Recognition of a cyclic nucleotide-binding domain protein by a nanobody

The target was a cyclic nucleotide-binding domain-containing protein from Hyphomicrobiales, and the binder was a nanobody (VHH). All structures and changes in binding described here were predicted by computation, and none was measured.

Target sequence: MDFRQLARGLGTVINYAAGDVVFREGDEPAHAYIVLTGRIEVSSRGKLIEEVSEGRAFGIVSLIDRKPRSATAKAIAPSEIALVDAKQFRFMVETTPNFIWYVLSEVVDRLRATNSAL

Starting design: QVQLVESGGGLVQAGGSLRLSCAASGSTSNIVYMGWYRQAPGKQRELVAAISRSGLTYLGDFVKGRFTISRGNAKNTVYLQMNSLSVEDTAVYYCAASIGGPGYSYNLYWGQGTQVTVSS

Structure prediction before any mutation:
């Protein structure tokens, strides 16, 4: 499943330099993020949880449960990211076939990554 | 493929109204949504409004009740009703359609754009 072109069209594209922080643990959630190009590192309390590559998403969990970010996301290479706000995310979920399965897959992968970091 | 043809742009005084229309033709059965984007000089293109096949709508926060999106009876034509226009609404407005492809891939197709100019 590939939603990069849809996310590029619906959302806002931001370029991050290597080392740029996308969001920090404790931040109020505003967007979900889809990696168009590049690579993102997700960590919590100094422990690496996951590296997120092209076509993958991050920041979804906090949009779903509306709780502060549970992790920090940082670009570890120059990265082009599609930012999708809560209204755009809901529109994608409600209108786009199989987008909910993509979301579920990302949540499952995050759960497995968190378990492996313990 | 899909072709999108916009109409209804033009010059209007601040406070006035315009109605844009977009007709889709060609391979339209896989359209997920149709919508309107705008781009002012020196700014990024931004999503204004979208409507799905089922009639679900999205409206950007910046239009806050001034614009509405609707669909024609045949569902391959979309309309953007723009009321209470201000000079900040001056932009090229593009019709777009999101179309599903193999392996749940999605592409956006664009119209040629129609100029909206709001004079003070």
């Amino acid at each position: 499943m590939d939603f990069r072109q849809l996310a590029r069209g619906l959302g806002t594209v931001i370029n991050y330099a290597a080392g740029d922080v996308v969001f920090r643990e404790g931040d109020e959630p505003a967007h979900a993020y889809i990696v168009l190009t590049g690579r993102i590192e997700v960590s919590s309390r100094g422990k690496l949880i996951e590296e997120v590559s092209e076509g993958r998403a991050f920041g979804i969990v906090s949009l779903i449960d509306r709780k502060p970010r549970s992790a920090t996301a940082k670009a570890i290479a120059p990265s082009e990211i599609a930012l999708v706000d809560a209204k755009q995310f809901r529109f994608m979920v409600e209108t786009t076939p199989n987008f909910i399965w993509y979301v579920l897959s990302e949540v499952v992968d995050r759960l497995r990554a968190t378990n492996s970091a313990l | 493929q899909v072709q999108l043809v916009e109409s209804g742009g033009g010059l209007v005084q601040a406070g006035g109204s315009l109605r844009l229309s977009c007709a889709a033709s060609g391979s339209t059965s896989n359209i997920v949504y149709m919508g309107w984007y705008r781009q002012a000089p020196g700014k990024q293109r931004e999503l204004v409004a979208a409507i799905s096949r089922s009639g679900l709508t999205y409206l950007g926060d910046f239009v806050k009740g001034r614009f509405t999106i609707s669909r024609g009876n045949a569902k391959n034509t979309v309309y953007l009703q723009m009321n209470s226009l201000s000079v900040e609404d001056t932009a090229v407005y593009y019709c777009a359609a999101s179309i599903g492809g193999p392996g749940y891939s999605y592409n956006l197709y664009w119209g040629q754009g129609t100029q909206v100019t709001v004079s003070s």

Residues are numbered sequentially along each chain, not by an antibody scheme. The starting design lay across two target helices, one bearing L6, G9 and L10 and the other K87, Q88, F91, E94 and T95. In CDR1, Y33 reached target L6, L10 and F91, while V32 rested against target T95, T96 and P97. In CDR2, A50, S52, L56 and Y58 lined the second helix, and the backbone of L59 hydrogen-bonded to target K87.

From the framework, Y37 hydrogen-bonded to the backbone of target G9, L47 met target L10, and D61 formed a salt bridge with target K87. In CDR3, Y104 lay against target M1 and N98, Y106 against target F3, T96 and P97, and L108 against target G9. Each step edited the binder and was compared with the reference, the best design up to that point.

1. With Y33→M and Y104→Q, the design was predicted to bind worse. Y33 had spanned the nonpolar target residues L6, L10 and F91, and Y104 had contacted target M1 and hydrogen-bonded to target N98. The variant could not be placed reliably. Flexible chains may have been poor substitutes for two broad rings, though their effects could not be separated.

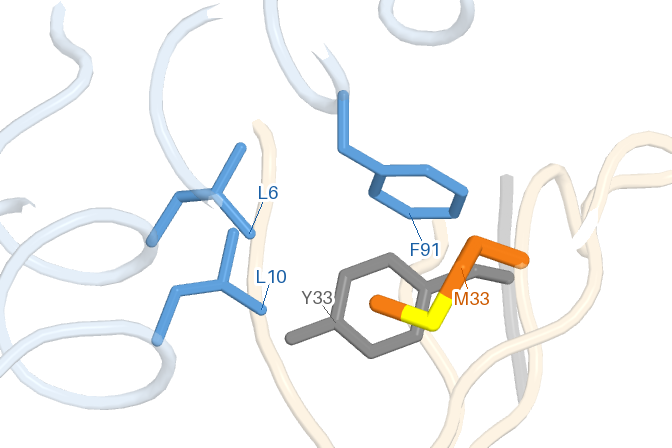
Y33→M beside target L6, L10 and F91, with the old side chain in gray, the new one in orange and target residues in blue. The close-ups each come from a single predicted structure, whose polar contacts are dashed; a bond that most other predictions lack is treated as absent in the text.

2. V32→N together with G103→I made the modelled interface deteriorate sharply. V32 had offered a small nonpolar surface to target T95, T96 and P97, while G103 had only grazed target M1 and D2. No dependable pose emerged. The polar amide may have suited its site poorly, or isoleucine may have distorted a loop that relied on glycine's flexibility.

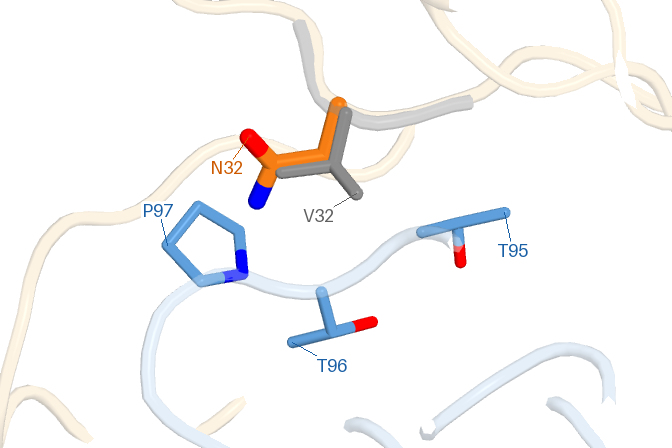
V32→N, laid onto the earlier design's pose, with target T95, T96 and P97.

3. The pair I51→T and L108→D was far inferior by the score. I51 had been marginal to target F91, whereas L108 had covered target G9. A glycine leaves the helix backbone exposed and offers no positive charge, so an aspartate there could have shed water without compensation. The variant's placement was uncertain, and the threonine may also have contributed.

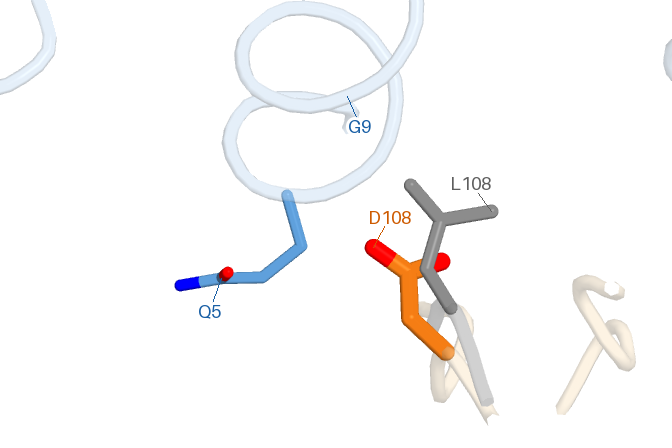
L108→D, superimposed on the earlier design's pose, near target Q5 and G9.

4. V32→S and S105→Y were predicted to destabilize the complex. Serine offered less nonpolar surface than the valine that had met target T95, T96 and P97, and tyrosine added bulk where S105 had just brushed target D2. Either could have been responsible, and the model was too uncertain to show the new contacts.

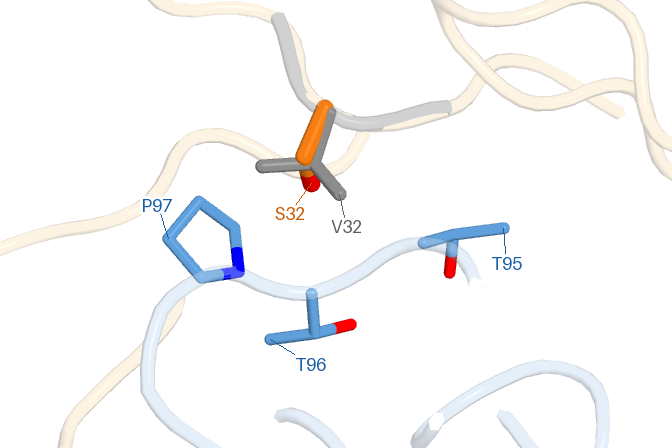
V32→S, laid onto the earlier design's pose, beside target T95, T96 and P97.

5. After L59→Q and N107→Y, the design was inferior by the score. L59 had bonded to target K87 through its backbone, which glutamine could in principle also do, and N107 had scarcely reached target Q5. These contacts did not explain the loss, and no trustworthy pose was obtained. The starting design remained the reference.

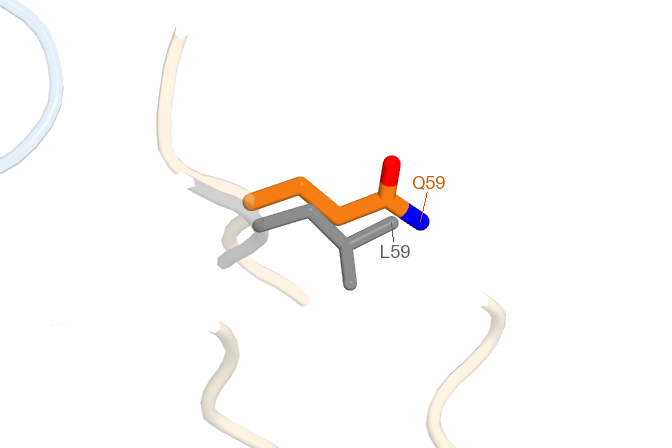
L59→Q, with no target residue close enough to be drawn.

6. With V32→H and Y58→M, the modelled interface improved. H32 hydrogen-bonded to target T96 but gave up valine's contacts with target T95 and P97. M58 kept the tyrosine's partners, target K87, Q88 and F91, and may have fitted among them more easily. Binder D61 also came near target D85, a potentially repulsive pairing. This step alone could not assign the gain, and both edits entered the reference.

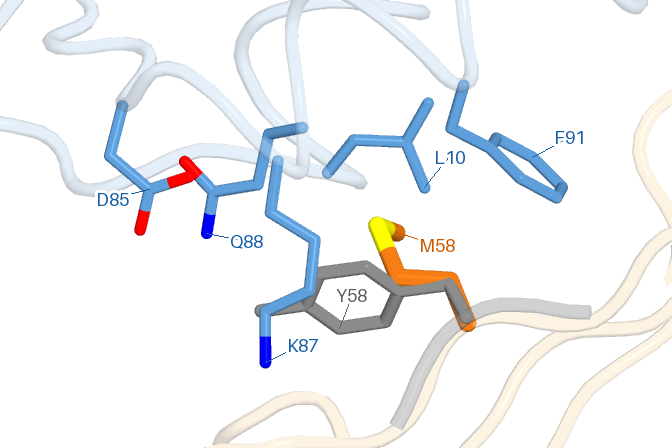
Y58→M among target L10, D85, K87, Q88 and F91.

7. The variant carrying S98→N and Y106→F was predicted to bind worse. Y106 had lain against target F3 and T96 and hydrogen-bonded to the backbone of target P97, while binder S98 had lightly touched target L6. Loss of the tyrosine hydroxyl or crowding by the asparagine was plausible, but the pose was too doubtful to distinguish them.

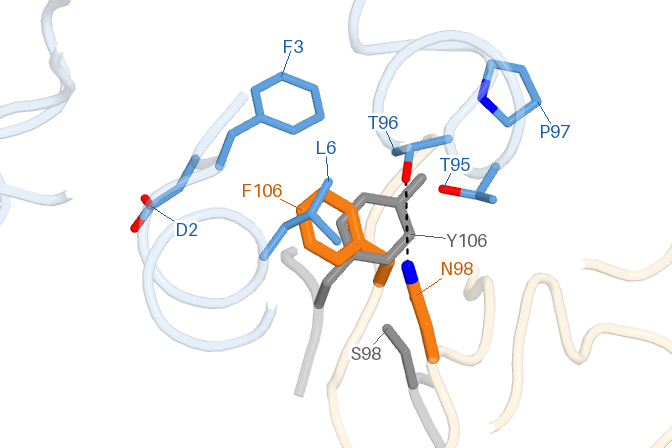
Y106→F and S98→N with target D2, F3, L6, T95, T96 and P97.

8. L59→W combined with L108→D was predicted to destabilize the complex greatly. In the reference, L59 made its backbone bond to target K87, and L108 only skimmed target G9. The variant had no well-defined placement. A second large loss involving D108 cast suspicion on a negative charge there, although the bulky tryptophan could have added a cost of its own.

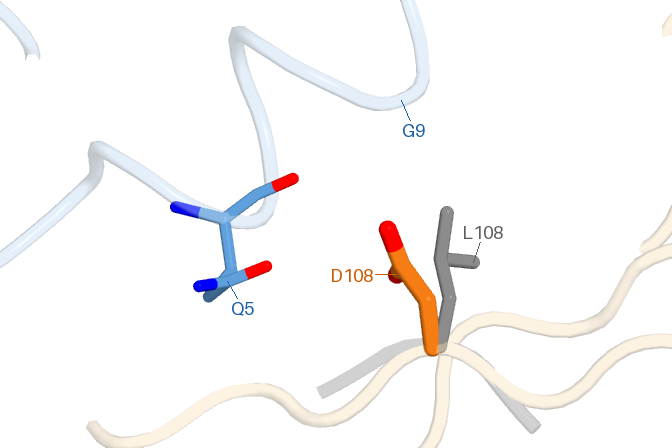
L108→D beside target Q5 and G9.

9. S52→N and S105→T gave a design predicted to bind better. S52 had simply rested against target T95, whereas N52 also hydrogen-bonded to it and reached target F91. T105, like the serine, hardly engaged target D2, so the contacts pointed toward position 52 without isolating it. Binder Y33 gained contact with target T95, and M58 with target L10, while H32 lost its hydrogen bond and L56 parted from target T95. Both edits were carried forward.

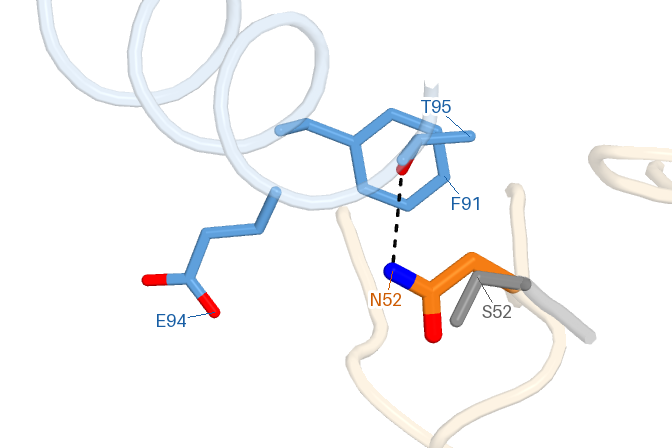
S52→N beside target F91, E94 and T95.

10. The single edit H32→V was superior by the score and was kept. The histidine had still touched target T96, though no longer with a hydrogen bond, and the restored valine settled against target T95. A compact nonpolar side chain apparently suited this threonine-lined edge. That also suggested that step 6 had owed its gain to M58, although the surroundings had since changed.

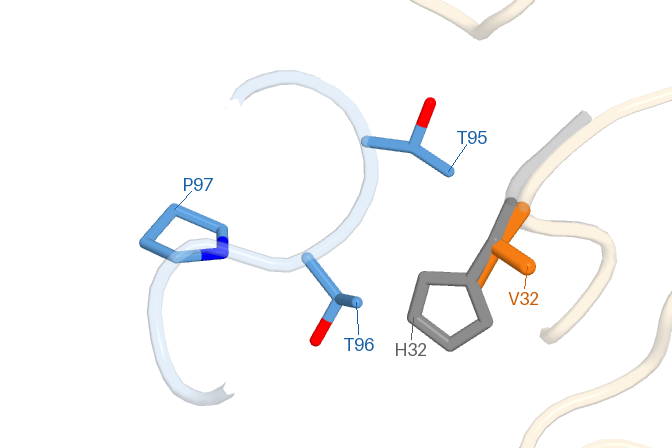
H32→V with target T95, T96 and P97.

11. With Y33→N and Y106→F, the modelled interface deteriorated severely. Y33 had by now bridged target L6, L10, F91 and T95, and Y106 had contacted target F3, L6 and T96. The new contacts could not be established. A short, polar asparagine seemed unlikely to cover so wide a nonpolar patch, but F106 had also appeared in an earlier losing pair.

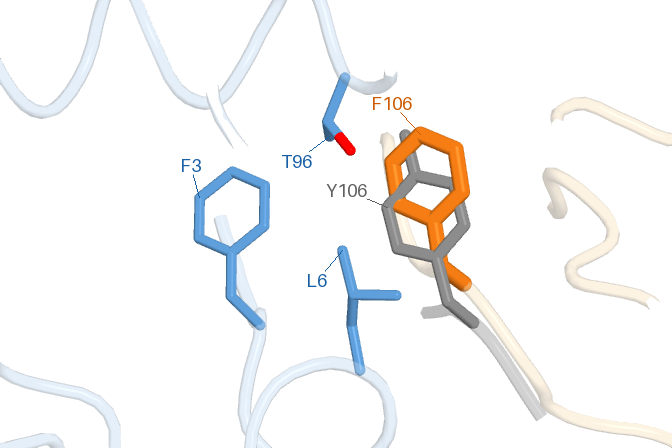
Y106→F beside target F3, L6 and T96.

12. S54→R and M58→L were predicted to stabilize the complex, and both joined the reference. L58 retained all of methionine's partners, target L10, K87, Q88 and F91. S54 had made no steady contact, and R54 only just reached target E94. The less flexible leucine may have been cheaper to immobilize, or the arginine may have supplied a loose electrostatic attraction. Neither was tested alone.

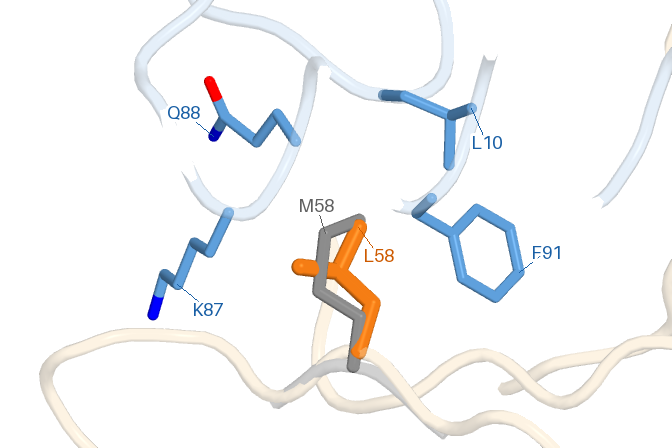
M58→L among target L10, K87, Q88 and F91.

13. Y106→S, made alone, was predicted to bind far worse. The tyrosine had fitted against target F3, L6 and T96, but serine made only glancing contact with target Q5 and L6. Binder V32 also lost its contact with target T96. Here the loss belonged to one edit, most likely because serine was too small to cover the surface that the ring had occupied.

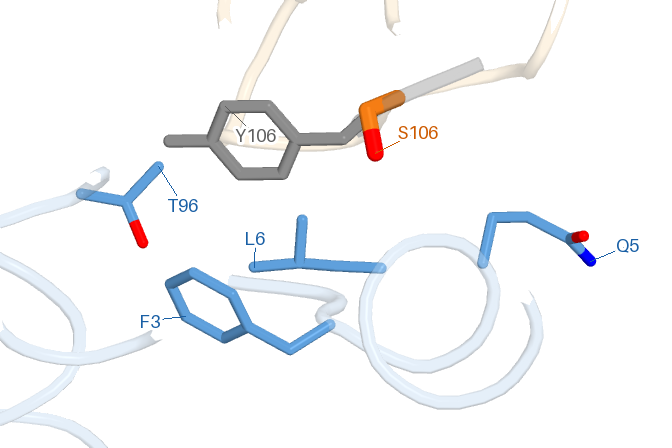
Y106→S with target F3, Q5, L6 and T96.

14. The combination of Y33→R and Y106→I was far inferior by the score. It removed both rings that had met target L6, and the variant could not be positioned with confidence. Arginine would have brought a charge to the hydrophobic patch of target L6, L10 and F91, while isoleucine probably lacked the reach to span target F3 and T96.

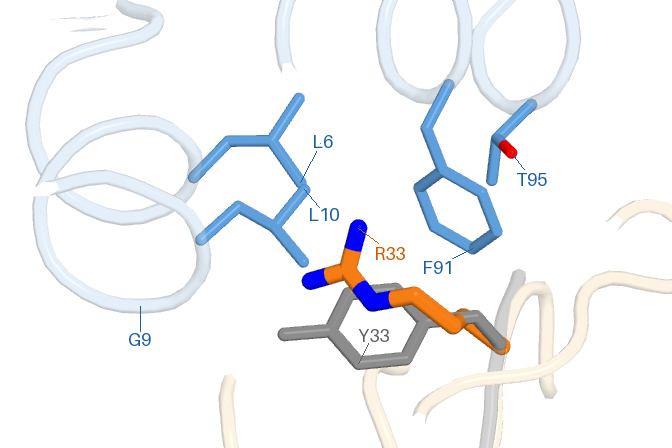
Y33→R, laid onto the earlier design's pose, with target L6, G9, L10, F91 and T95.

15. T57→N with Y106→S was predicted to bind worse. Serine again exchanged the ring's contacts with target F3, L6 and T96 for a faint approach to target Q5 and L6. N57 remained as peripheral to target F91 as threonine had been. The loss was smaller than with Y106→S alone, a difference that the contacts at these two positions did not explain.

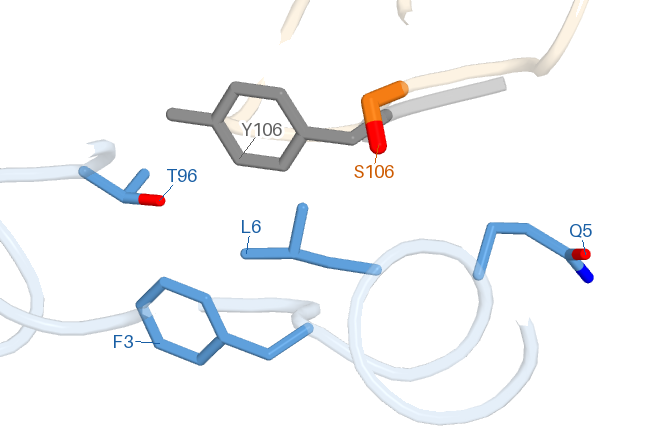
Y106→S near target F3, Q5, L6 and T96.

16. N52→K and T57→I were predicted to destabilize the complex strongly. N52 had nestled against target F91 and T95 and hydrogen-bonded to the latter, while T57 had lain at the fringe of target F91. A long, charged lysine may not have fitted the asparagine's place, but without a reliable pose the isoleucine could not be excluded as a cause.

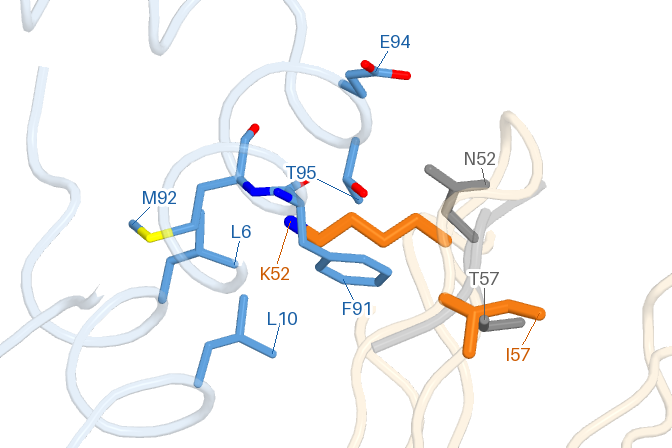
N52→K and T57→I, superimposed on the earlier design's pose, with target L6, L10, F91, M92, E94 and T95.

17. After L58→G and Y106→N, the modelled interface deteriorated greatly. Glycine removed the side chain that had touched target L10, K87, Q88 and F91, and asparagine replaced the ring beside target F3, L6 and T96. The variant's position was unresolved, but nonpolar contact had presumably been lost in two separate regions.

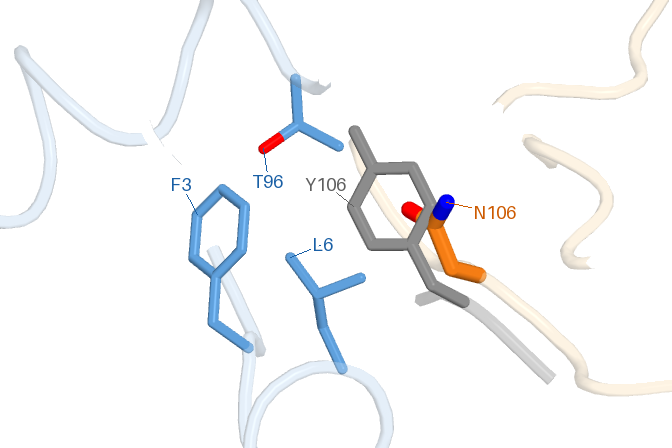
Y106→N, laid onto the earlier design's pose, beside target F3, L6 and T96.

18. The design with N52→W and Y104→N was far inferior by the score. N52 had hydrogen-bonded to target T95, and Y104 had bonded to target N98 while touching target M1. No convincing arrangement was found for the variant. Tryptophan may have been too large beside the helix, and asparagine too short to reach the tyrosine's partners.

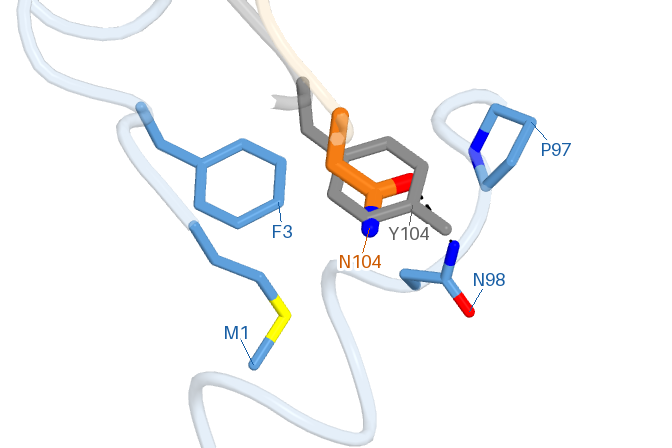
Y104→N with target M1, F3, P97 and N98.

19. With N52→Y and Y106→L, the design was predicted to bind much worse. A ring at position 52 could have crowded target F91 and T95, where the small amide had fitted. Leucine, though hydrophobic, lacked the flat face that Y106 had presented to target F3, L6 and T96. Both readings were tentative because the pose was uncertain.

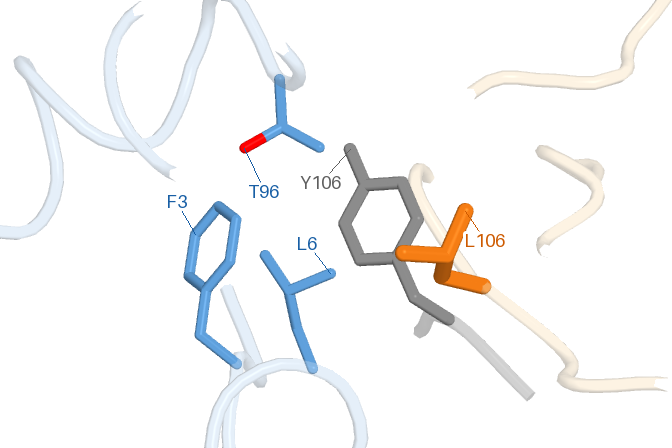
Y106→L, superimposed on the earlier design's pose, near target F3, L6 and T96.

The best design overall was the reference established in step 12. It differed from the start by S52→N, S54→R, Y58→L and S105→T, had a confidently modelled interface, and was predicted to bind far better than the starting design.

Final design: QVQLVESGGGLVQAGGSLRLSCAASGSTSNIVYMGWYRQAPGKQRELVAAINRRGLTLLGDFVKGRFTISRGNAKNTVYLQMNSLSVEDTAVYYCAASIGGPGYTYNLYWGQGTQVTVSS

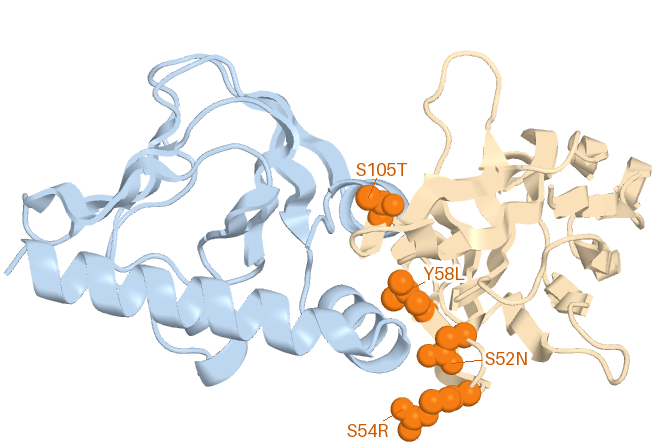
The whole final complex, with the target in pale blue, the binder in pale orange and the side chains that differ from the start as orange spheres.

The predictions favored a binder that covered the nonpolar surface of target F3, L6, L10 and F91 and made hydrogen bonds around its rim. Tyrosines at binder positions 33, 104 and 106 supplied broad contact, with the clearest evidence for Y106, the only one replaced alone. Beside them, the preferred residues were a compact nonpolar valine at 32, a small asparagine at 52 able to bond to target T95, and an aliphatic side chain such as leucine at 58. Binder Y37, L47, A50, L56 and D61 completed the interface, along with the backbone of L59, but those five were never varied. R54 and T105 were peripheral, and their individual value remained unknown.

The predictions disfavored variants that replaced the tyrosines at 33, 104 or 106, put polar residues at 32, placed long or aromatic side chains at 52, removed the side chain at 58, or brought an aspartate to 108 near target G9. Most of these edits came in pairs, so the warnings applied more firmly to the combinations than to any single residue.